Student: This site on the VWFA domain-containing protein of Anisakis simplex mixes greasy patches with charged side chains. How can a nanobody cover the grease without stranding the charges?

Target: MVAGECKKTPVDVLFLVDITTDNNKVFEAQQKKIVETIRHLSGSGFVSDARFGIIVFNQRPLLLVPLTSPRAKVLERMITEVAKIKARRNLETSPARAFDLAATHLNAHKRDDAKRLVMLVHNGHSTDLIAETMESR

Starting nanobody: EVQLVESGGGQVETGGSLRLSCQASGSTFSIVLMAWFRQRPGKEREFVATILIANGRTTYGSSVKGRFTISRDNAKSTVYLQMNSLKPEDTAVYYCYAFYGLRRSWGQGTQVTVSS

Folding the sequences together gives this model.
Amino acid sequence: MVAGECKKTPVDVLFLVDITTDNNKVFEAQQKKIVETIRHLSGSGFVSDARFGIIVFNQRPLLLVPLTSPRAKVLERMITEVAKIKARRNLETSPARAFDLAATHLNAHKRDDAKRLVMLVHNGHSTDLIAETMESR
Amino acid sequence: EVQLVESGGGQVETGGSLRLSCQASGSTFSIVLMAWFRQRPGKEREFVATILIANGRTTYGSSVKGRFTISRDNAKSTVYLQMNSLKPEDTAVYYCYAFYGLRRSWGQGTQVTVSS
Repeated sequence: MVAGECKKTPVDVLFLVDITTDNNKVFEAQQKKIVETIRHLSGSGFVSDARFGIIVFNQRPLLLVPLTSPRAKVLERMITEVAKIKARRNLETSPARAFDLAATHLNAHKRDDAKRLVMLVHNGHSTDLIAETMESR
Repeated sequence: EVQLVESGGGQVETGGSLRLSCQASGSTFSIVLMAWFRQRPGKEREFVATILIANGRTTYGSSVKGRFTISRDNAKSTVYLQMNSLKPEDTAVYYCYAFYGLRRSWGQGTQVTVSS
């Protein structure tokens, strides 16, 4: 054991995906951004044992891929799950409820020493492609 | 921790307007979003509006969209709910909500009463 040397940090990441888009091209771009983020974090020299989860939401959130799922650690399976997400043309969306579910899930499955990230993939109109990242701690 | 204090509630006639305020204090730099919820007598608390702090984007519940507007001041410590074209169905206690660092705070609530 050598303290601090070559140590990498575990990371728990929840993507909050607003599925109420009115533009399939915007949604596809957001799906690609999720995949790029997963690949980047999985390949980072400073990250170990990453878990990726997905919450999809409109007015109510749904925990699509829990952090405790075997899929949460398998890059190619996560890419498949992201590709399966279907957009819905809903007018009502509640990010606050999605963040509530994210907090509940992350706190219930907290790993010691892990960094915790929540990334909002917000559904804007056709000119907005945004993902909001926050780090908890 | 973040503390939230609502104000601006009161009684107004149908068709009138009110502006609610929610002032945040404490560790406000960590707030990710602020929101308004409301609770009508005997009903569950329901979503009204959200504002994302980083980019200012807003979302609304379907029953208030087009009539209510959530906004914030430049200091980002206070959010507002401008309520126009009020209906008796809008009568409720309105609660401010903040999400920060995987934690959340609620305000004490402010009563809005819309008379026929």

Tutor: We can compare edits against the parent, the best design so far. Every structure and outcome here is a prediction, with no measured affinity behind it. Numbering runs sequentially along each chain, not by an antibody scheme, and edited residues are always the binder's.

Student: L33 rests on target A96 and F99, while L102 meets target A103, L106, R116 and S136 and hydrogen-bonds to N107 through its backbone. A54 and G101 only graze the target. Could L33->Y, A54->N, G101->N and L102->F weaken the interaction?

Tutor: Yes, they likely weaken it. The binder shifts, F102 reaches target V118 but lacks the N107 bond, and binder T59 leaves target T93. The bulkier rings may not fit the original seating.

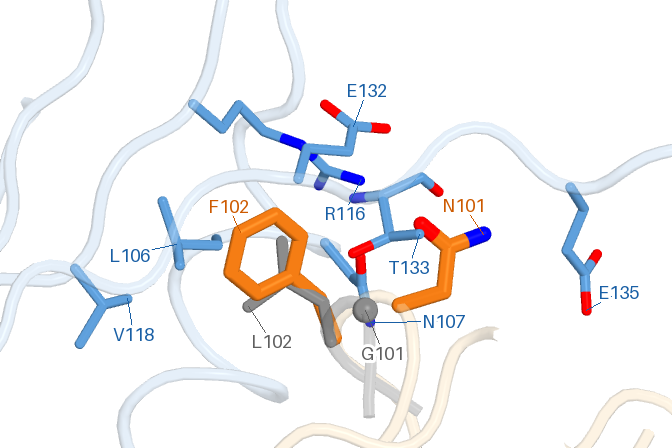
L102->F and G101->N near target L106, N107, R116 and V118, with old side chains gray, new ones orange and target residues blue. These views use one predicted model apiece and draw its polar contacts as dashes; a bond that most other predictions lack is treated as absent in the text.

Student: V32, in CDR1, lies against target F99 and M134, and G101 brushes target S136. Do V32->Q and G101->S weaken the interaction?

Tutor: Yes, in the prediction. Neither new residue keeps a steady contact, and the binder moves. Polar glutamine probably suits that greasy patch less well than valine.

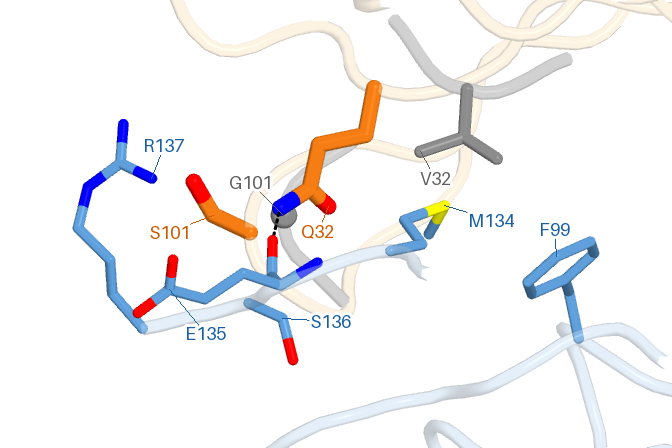
V32->Q and G101->S near target F99, M134 and S136.

Student: In CDR3, L102 sits by target L106 and R116, while R104 forms a salt bridge with target D100 and hydrogen-bonds to its backbone. Should L102->F with R104->K be avoided?

Tutor: Yes, predicted binding drops. F102 keeps its bond to target N107, and K104 keeps the salt bridge but loses the backbone bond. Arginine's branched tip may do more than supply charge, though the ring could also be responsible.

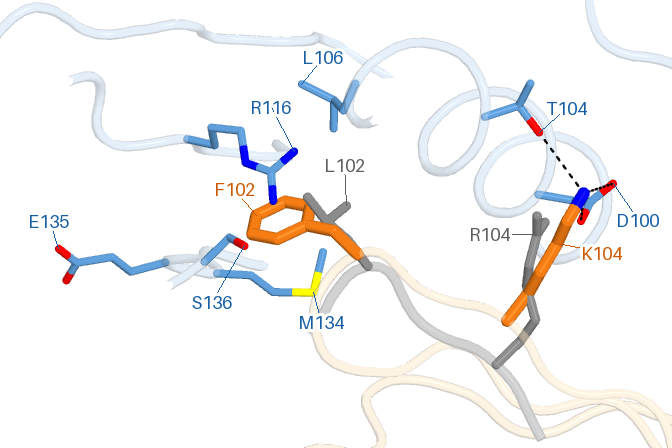
L102->F and R104->K near target D100, L106 and R116.

Student: In CDR2, L52 touches target L120 and N55 hydrogen-bonds to target E132. Do L52->Q, N55->L, G101->R and L102->N, the last beside target L106, raise, lower or preserve binding?

Tutor: They lower predicted binding sharply, and no reliable complex emerges. Making both leucines polar plausibly removes hydrophobic support.

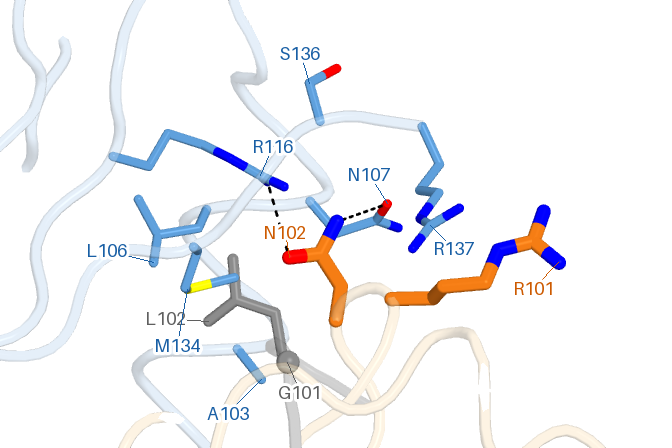
L102->N and G101->R near target A103, L106 and S136.

Student: F29 has no steady contact, and L102 still meets target A103, L106 and R116. Is the F29->S, L102->M variant going to bind worse?

Tutor: No, it is predicted to bind better and becomes the parent. M102 keeps the bond to target N107 and reaches strand residues L117 and V118, while S29 makes no steady contact. Methionine's flexible, unbranched chain may slip further in, though the edits are not separated.

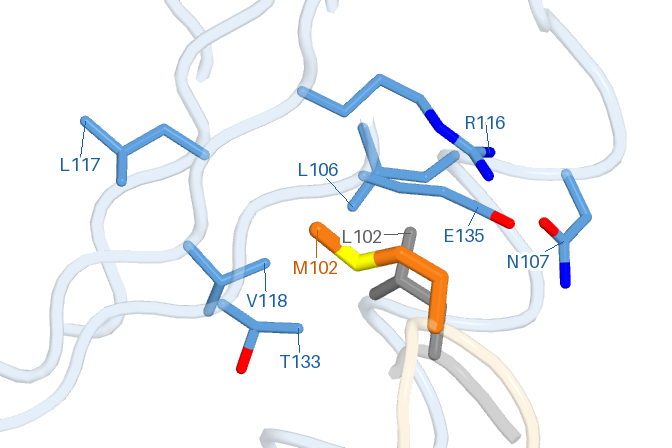
L102->M near target L106, R116, L117 and V118.

Student: L33 now covers target P95, A96 and F99, and M102 lies along the strand. Do L33->M and M102->L undermine what the parent does well?

Tutor: Yes, badly, in the model. M33 loses target P95, L102 loses target L117 and V118, and binder Y97 lets go of target D100. Shorter reach at 102 may contribute.

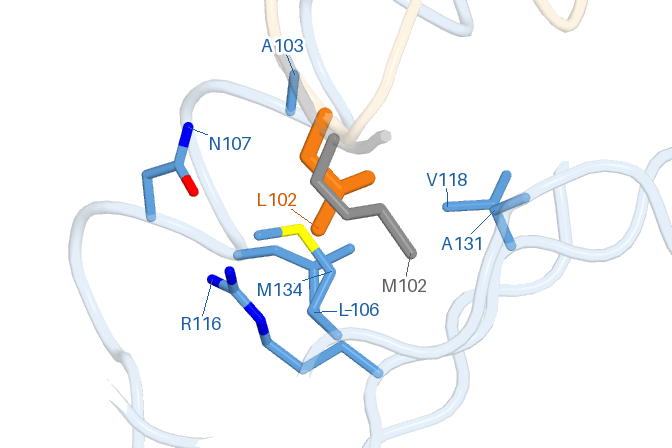
M102->L near target L106, R116 and V118.

Student: L33 covers target P95, A96 and F99, A35 and T50 skim target A96, and R104 pairs with target D100. Could L33->Y, A35->R, T50->P and R104->K weaken the interaction?

Tutor: Yes, probably by a lot, as no dependable pose is found. Arginine may crowd the space alanine occupied, and proline may distort the binder's backbone.

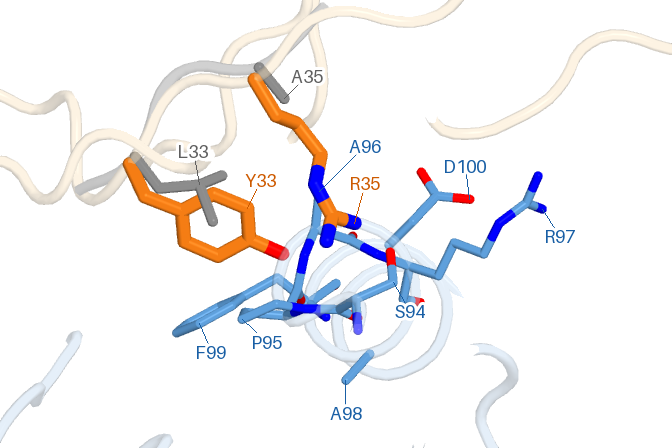
L33->Y and A35->R laid onto the parent's pose, near target P95, A96 and F99.

Student: L52 touches target L120, binder F99 meets target F99 and A103, and G101 grazes target E135. Do L52->F, F99->W and G101->K weaken the interaction?

Tutor: No, the modelled interaction tightens, and all three carry forward. F52 spans target P95, F99 and L120. W99 adds target V118 and a hydrogen bond to the backbone of target F99, while K101 remains marginal. The larger rings probably cover the hydrophobic patch more fully, and tryptophan offers an NH that phenylalanine lacks.

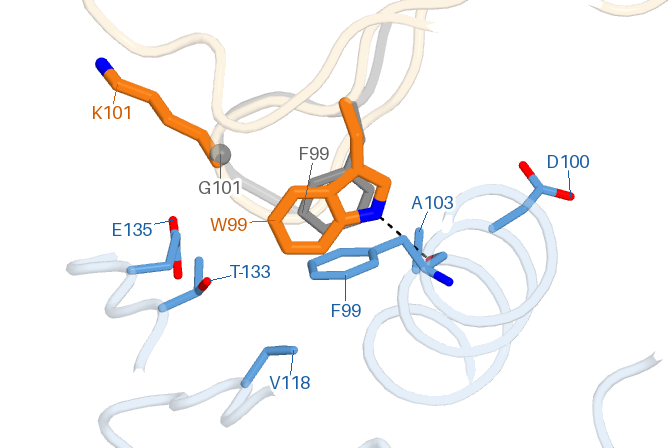
F99->W and G101->K near target F99, A103, V118 and E135.

Student: F52 and W99 both meet target F99, while R57 lies against target H122 and pairs with D128. Should F52->I, R57->K and W99->F be avoided?

Tutor: Yes, predicted binding falls steeply. I52 retains only target L120, K57 trades the salt bridge for a backbone bond to target N123, and binder F99 lacks tryptophan's hydrogen bond and V118 contact. Similar chemistry apparently cannot replace the original shapes.

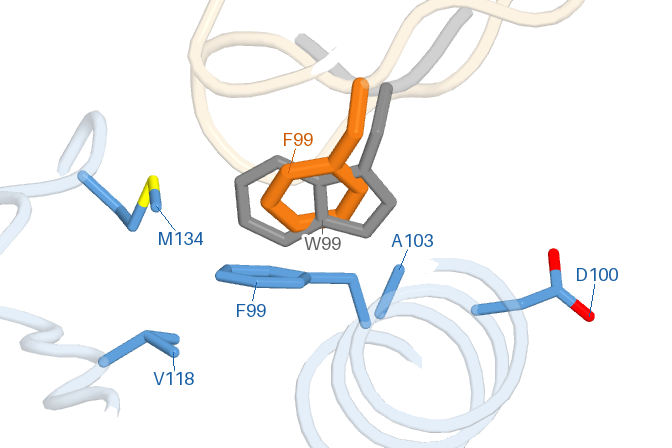
W99->F near target F99, A103 and V118.

Student: T50 skims target P95 and A96, T59 rests on target T93 and P95, and R104 bonds to target D100 and T104. Do T50->I, T59->K and R104->T raise, lower or preserve binding?

Tutor: They lower it greatly in the prediction, leaving the pose uncertain. Threonine cannot replace arginine's salt bridge, and lysine may be too long for position 59.

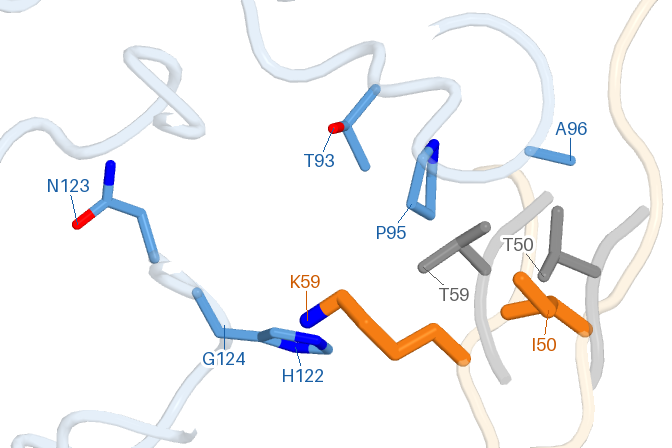
T59->K and T50->I near target T93, P95 and A96.

Student: W99 covers target F99, A103 and V118, next to where R104 holds target D100. Is the W99->V, R104->I variant going to bind worse?

Tutor: Yes, far worse by prediction, with no convincing placement. Neither new side chain can hydrogen-bond, and valine presumably leaves much of the patch uncovered.

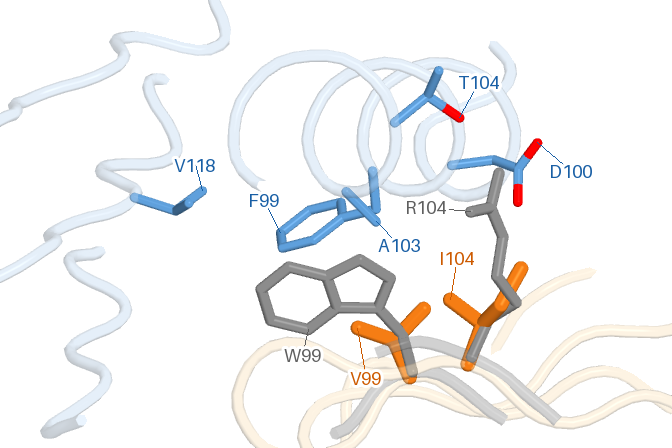
W99->V and R104->I laid onto the parent's pose, near target F99, D100 and V118.

Student: F52 covers target P95, F99 and L120, while R57 and R104 pair with target D128 and D100. Do F52->K, R57->K and R104->W undermine the parent?

Tutor: Yes, the computed loss is large and the pose unresolved. A plausible reading is that charge arrives on a greasy patch and disappears beside an acid.

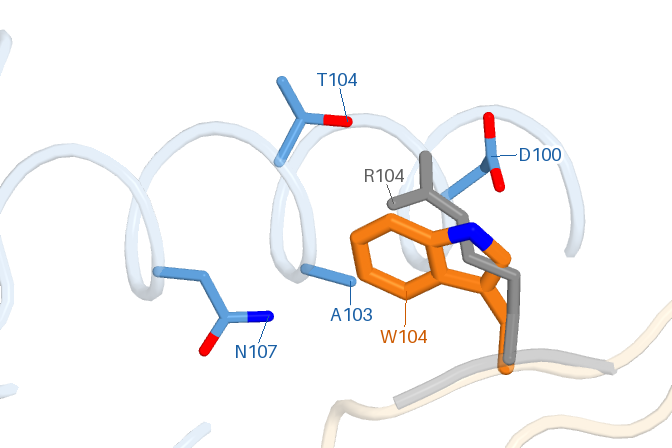
R104->W laid onto the parent's pose, near target D100, A103 and T104.

Student: L33 and W99 meet target F99, K101 grazes target E135, and M102 follows target R116 to V118. Could L33->F, W99->N, K101->R and M102->L weaken the interaction?

Tutor: Yes, likely severely, and the binder finds no trustworthy position. Asparagine can donate a hydrogen bond, but probably cannot stand in for tryptophan's broad surface.

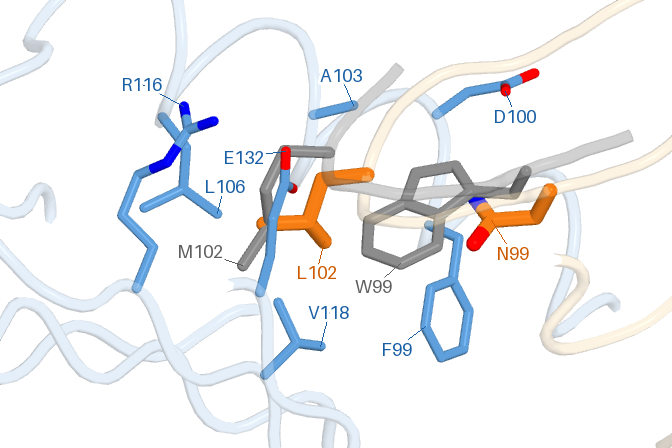
M102->L and W99->N near target F99, L106 and V118.

Student: W99 and M102 both reach target V118. Do W99->F and M102->L alone weaken the interaction?

Tutor: Yes, greatly, in the model. Neither replacement reaches V118, the bond to target F99's backbone goes, and binder Y97 releases target D100. This isolates the pair as important, though not either member.

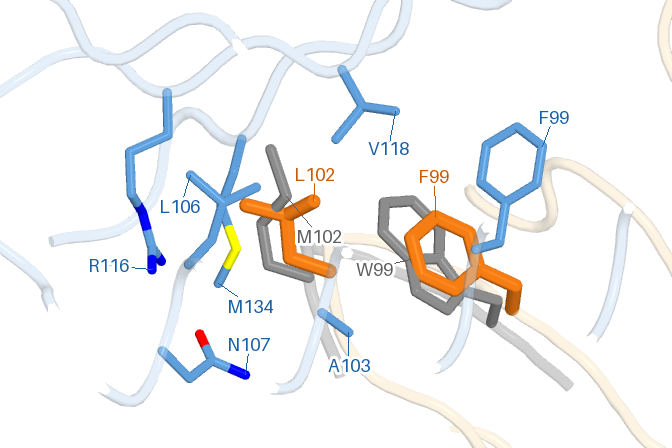
M102->L and W99->F near target F99, L106 and V118.

Student: T50 skims target P95, F52 covers it along with target F99 and L120, and R57 meets target H122 and D128. Should T50->I, F52->K and R57->H be avoided?

Tutor: Yes, expected binding plunges, with no credible arrangement. Lysine again faces a hydrophobic surface, and mostly neutral histidine is probably a poor partner for D128.

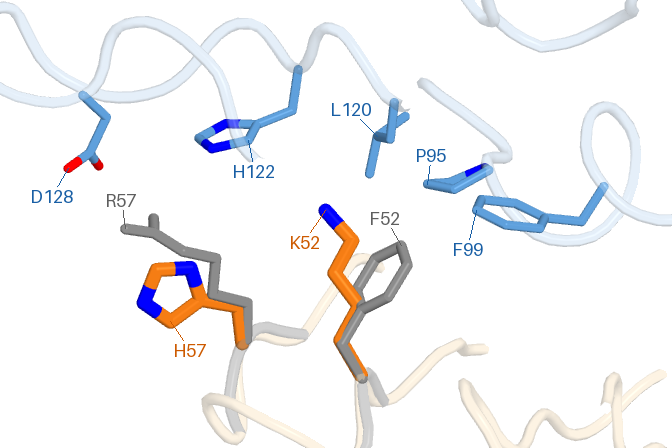
F52->K and R57->H laid onto the parent's pose, near target F99, L120, H122 and D128.

Student: Y97 hydrogen-bonds to target D100, with F52 against target L120 and R57 against target H122. Do F52->S, R57->F and Y97->S raise, lower or preserve binding?

Tutor: They lower predicted binding substantially. F57 still meets target H122, but S52 only brushes it and S97 has no steady partner. The binder shifts and W99 loses its backbone bond, suggesting that serines are too small to brace it.

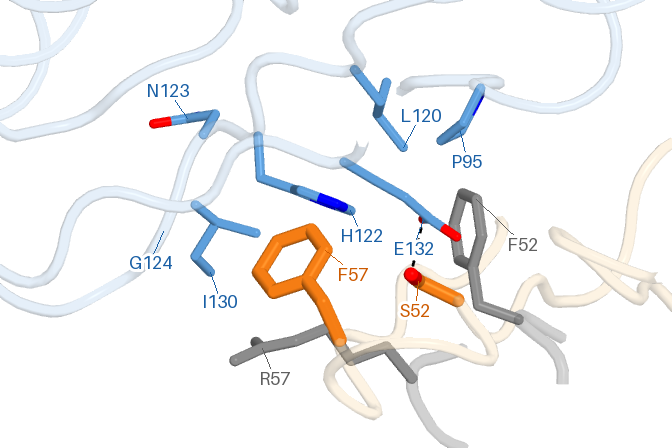
R57->F and F52->S near target P95, L120 and H122.

Student: S30, A54, N55 and Y100 have no steady target contact in this parent. Is the S30->G, A54->N, N55->G, Y100->H variant going to bind worse?

Tutor: No, it should bind better, and it becomes the parent. The new residues make no steady contact either, but binder V32 and L33 regain target F99 and A96, respectively. The loops may settle differently, though direct contacts do not explain the gain.

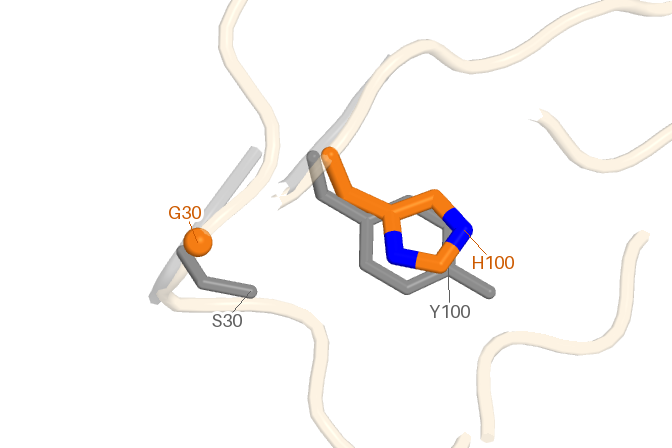
S30->G and Y100->H, with no target residue close enough to be drawn.

Student: T50 skims target P95 and A96, and R103 sits near the like charge of target R137. Do T50->I and R103->K undermine the parent?

Tutor: Yes, predicted binding declines. I50 presses against target P95 and A96, and K103 grazes target A103 and N107, but binder V32, L33 and F37 lose contacts. The larger isoleucine may nudge its neighbours off the helix.

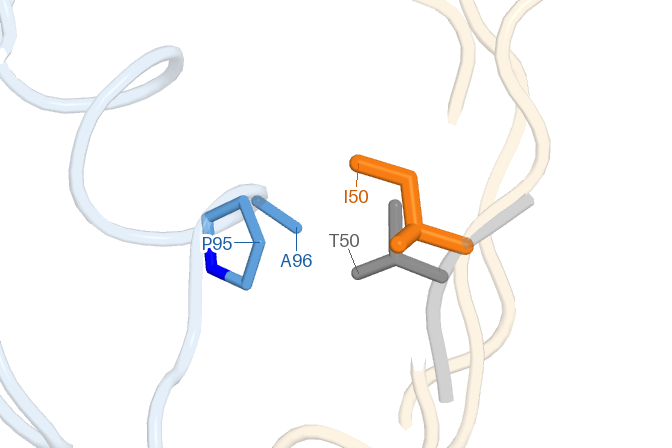
T50->I near target P95 and A96.

Student: Which design comes out best overall?

Tutor: The one carrying F29->S, S30->G, L52->F, A54->N, N55->G, F99->W, Y100->H, G101->K and L102->M. It is predicted to bind far better than the start, with a confidently modelled interface.

Final nanobody: EVQLVESGGGQVETGGSLRLSCQASGSTSGIVLMAWFRQRPGKEREFVATIFINGGRTTYGSSVKGRFTISRDNAKSTVYLQMNSLKPEDTAVYYCYAWHKMRRSWGQGTQVTVSS

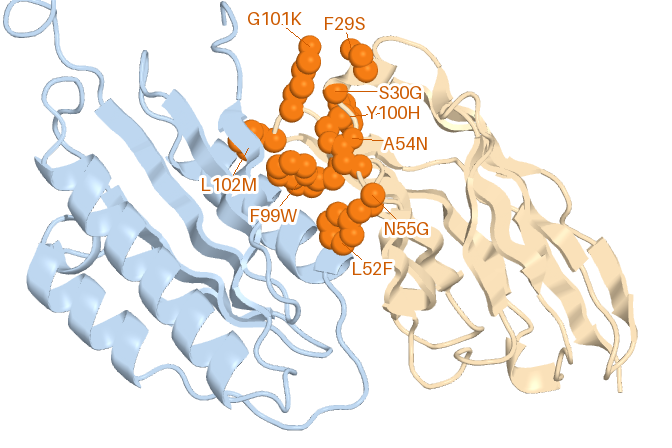
The whole final complex, with the target pale blue, the binder pale orange and side chains that differ from the start as orange spheres.

Student: So what does this target want from a binder?

Tutor: The predictions favor broad hydrophobic cover around target F99: phenylalanine at binder 52, tryptophan at 99 with its bond to the target backbone, and compact V32 and L33 alongside. They favor flexible methionine at 102, reaching the target strand at L117 and V118. Target D100 is well served by binder R104 and Y97. Binder R57 rests on target H122, while framework F37, F47 and S62, with T59, hold the target stretch from E92 to R97.

They disfavor small or polar residues at 52 and 99, leucine or phenylalanine at 102, extra bulk at 50, and replacing R104, even with lysine. Because edits always come in groups, each preference remains an inference.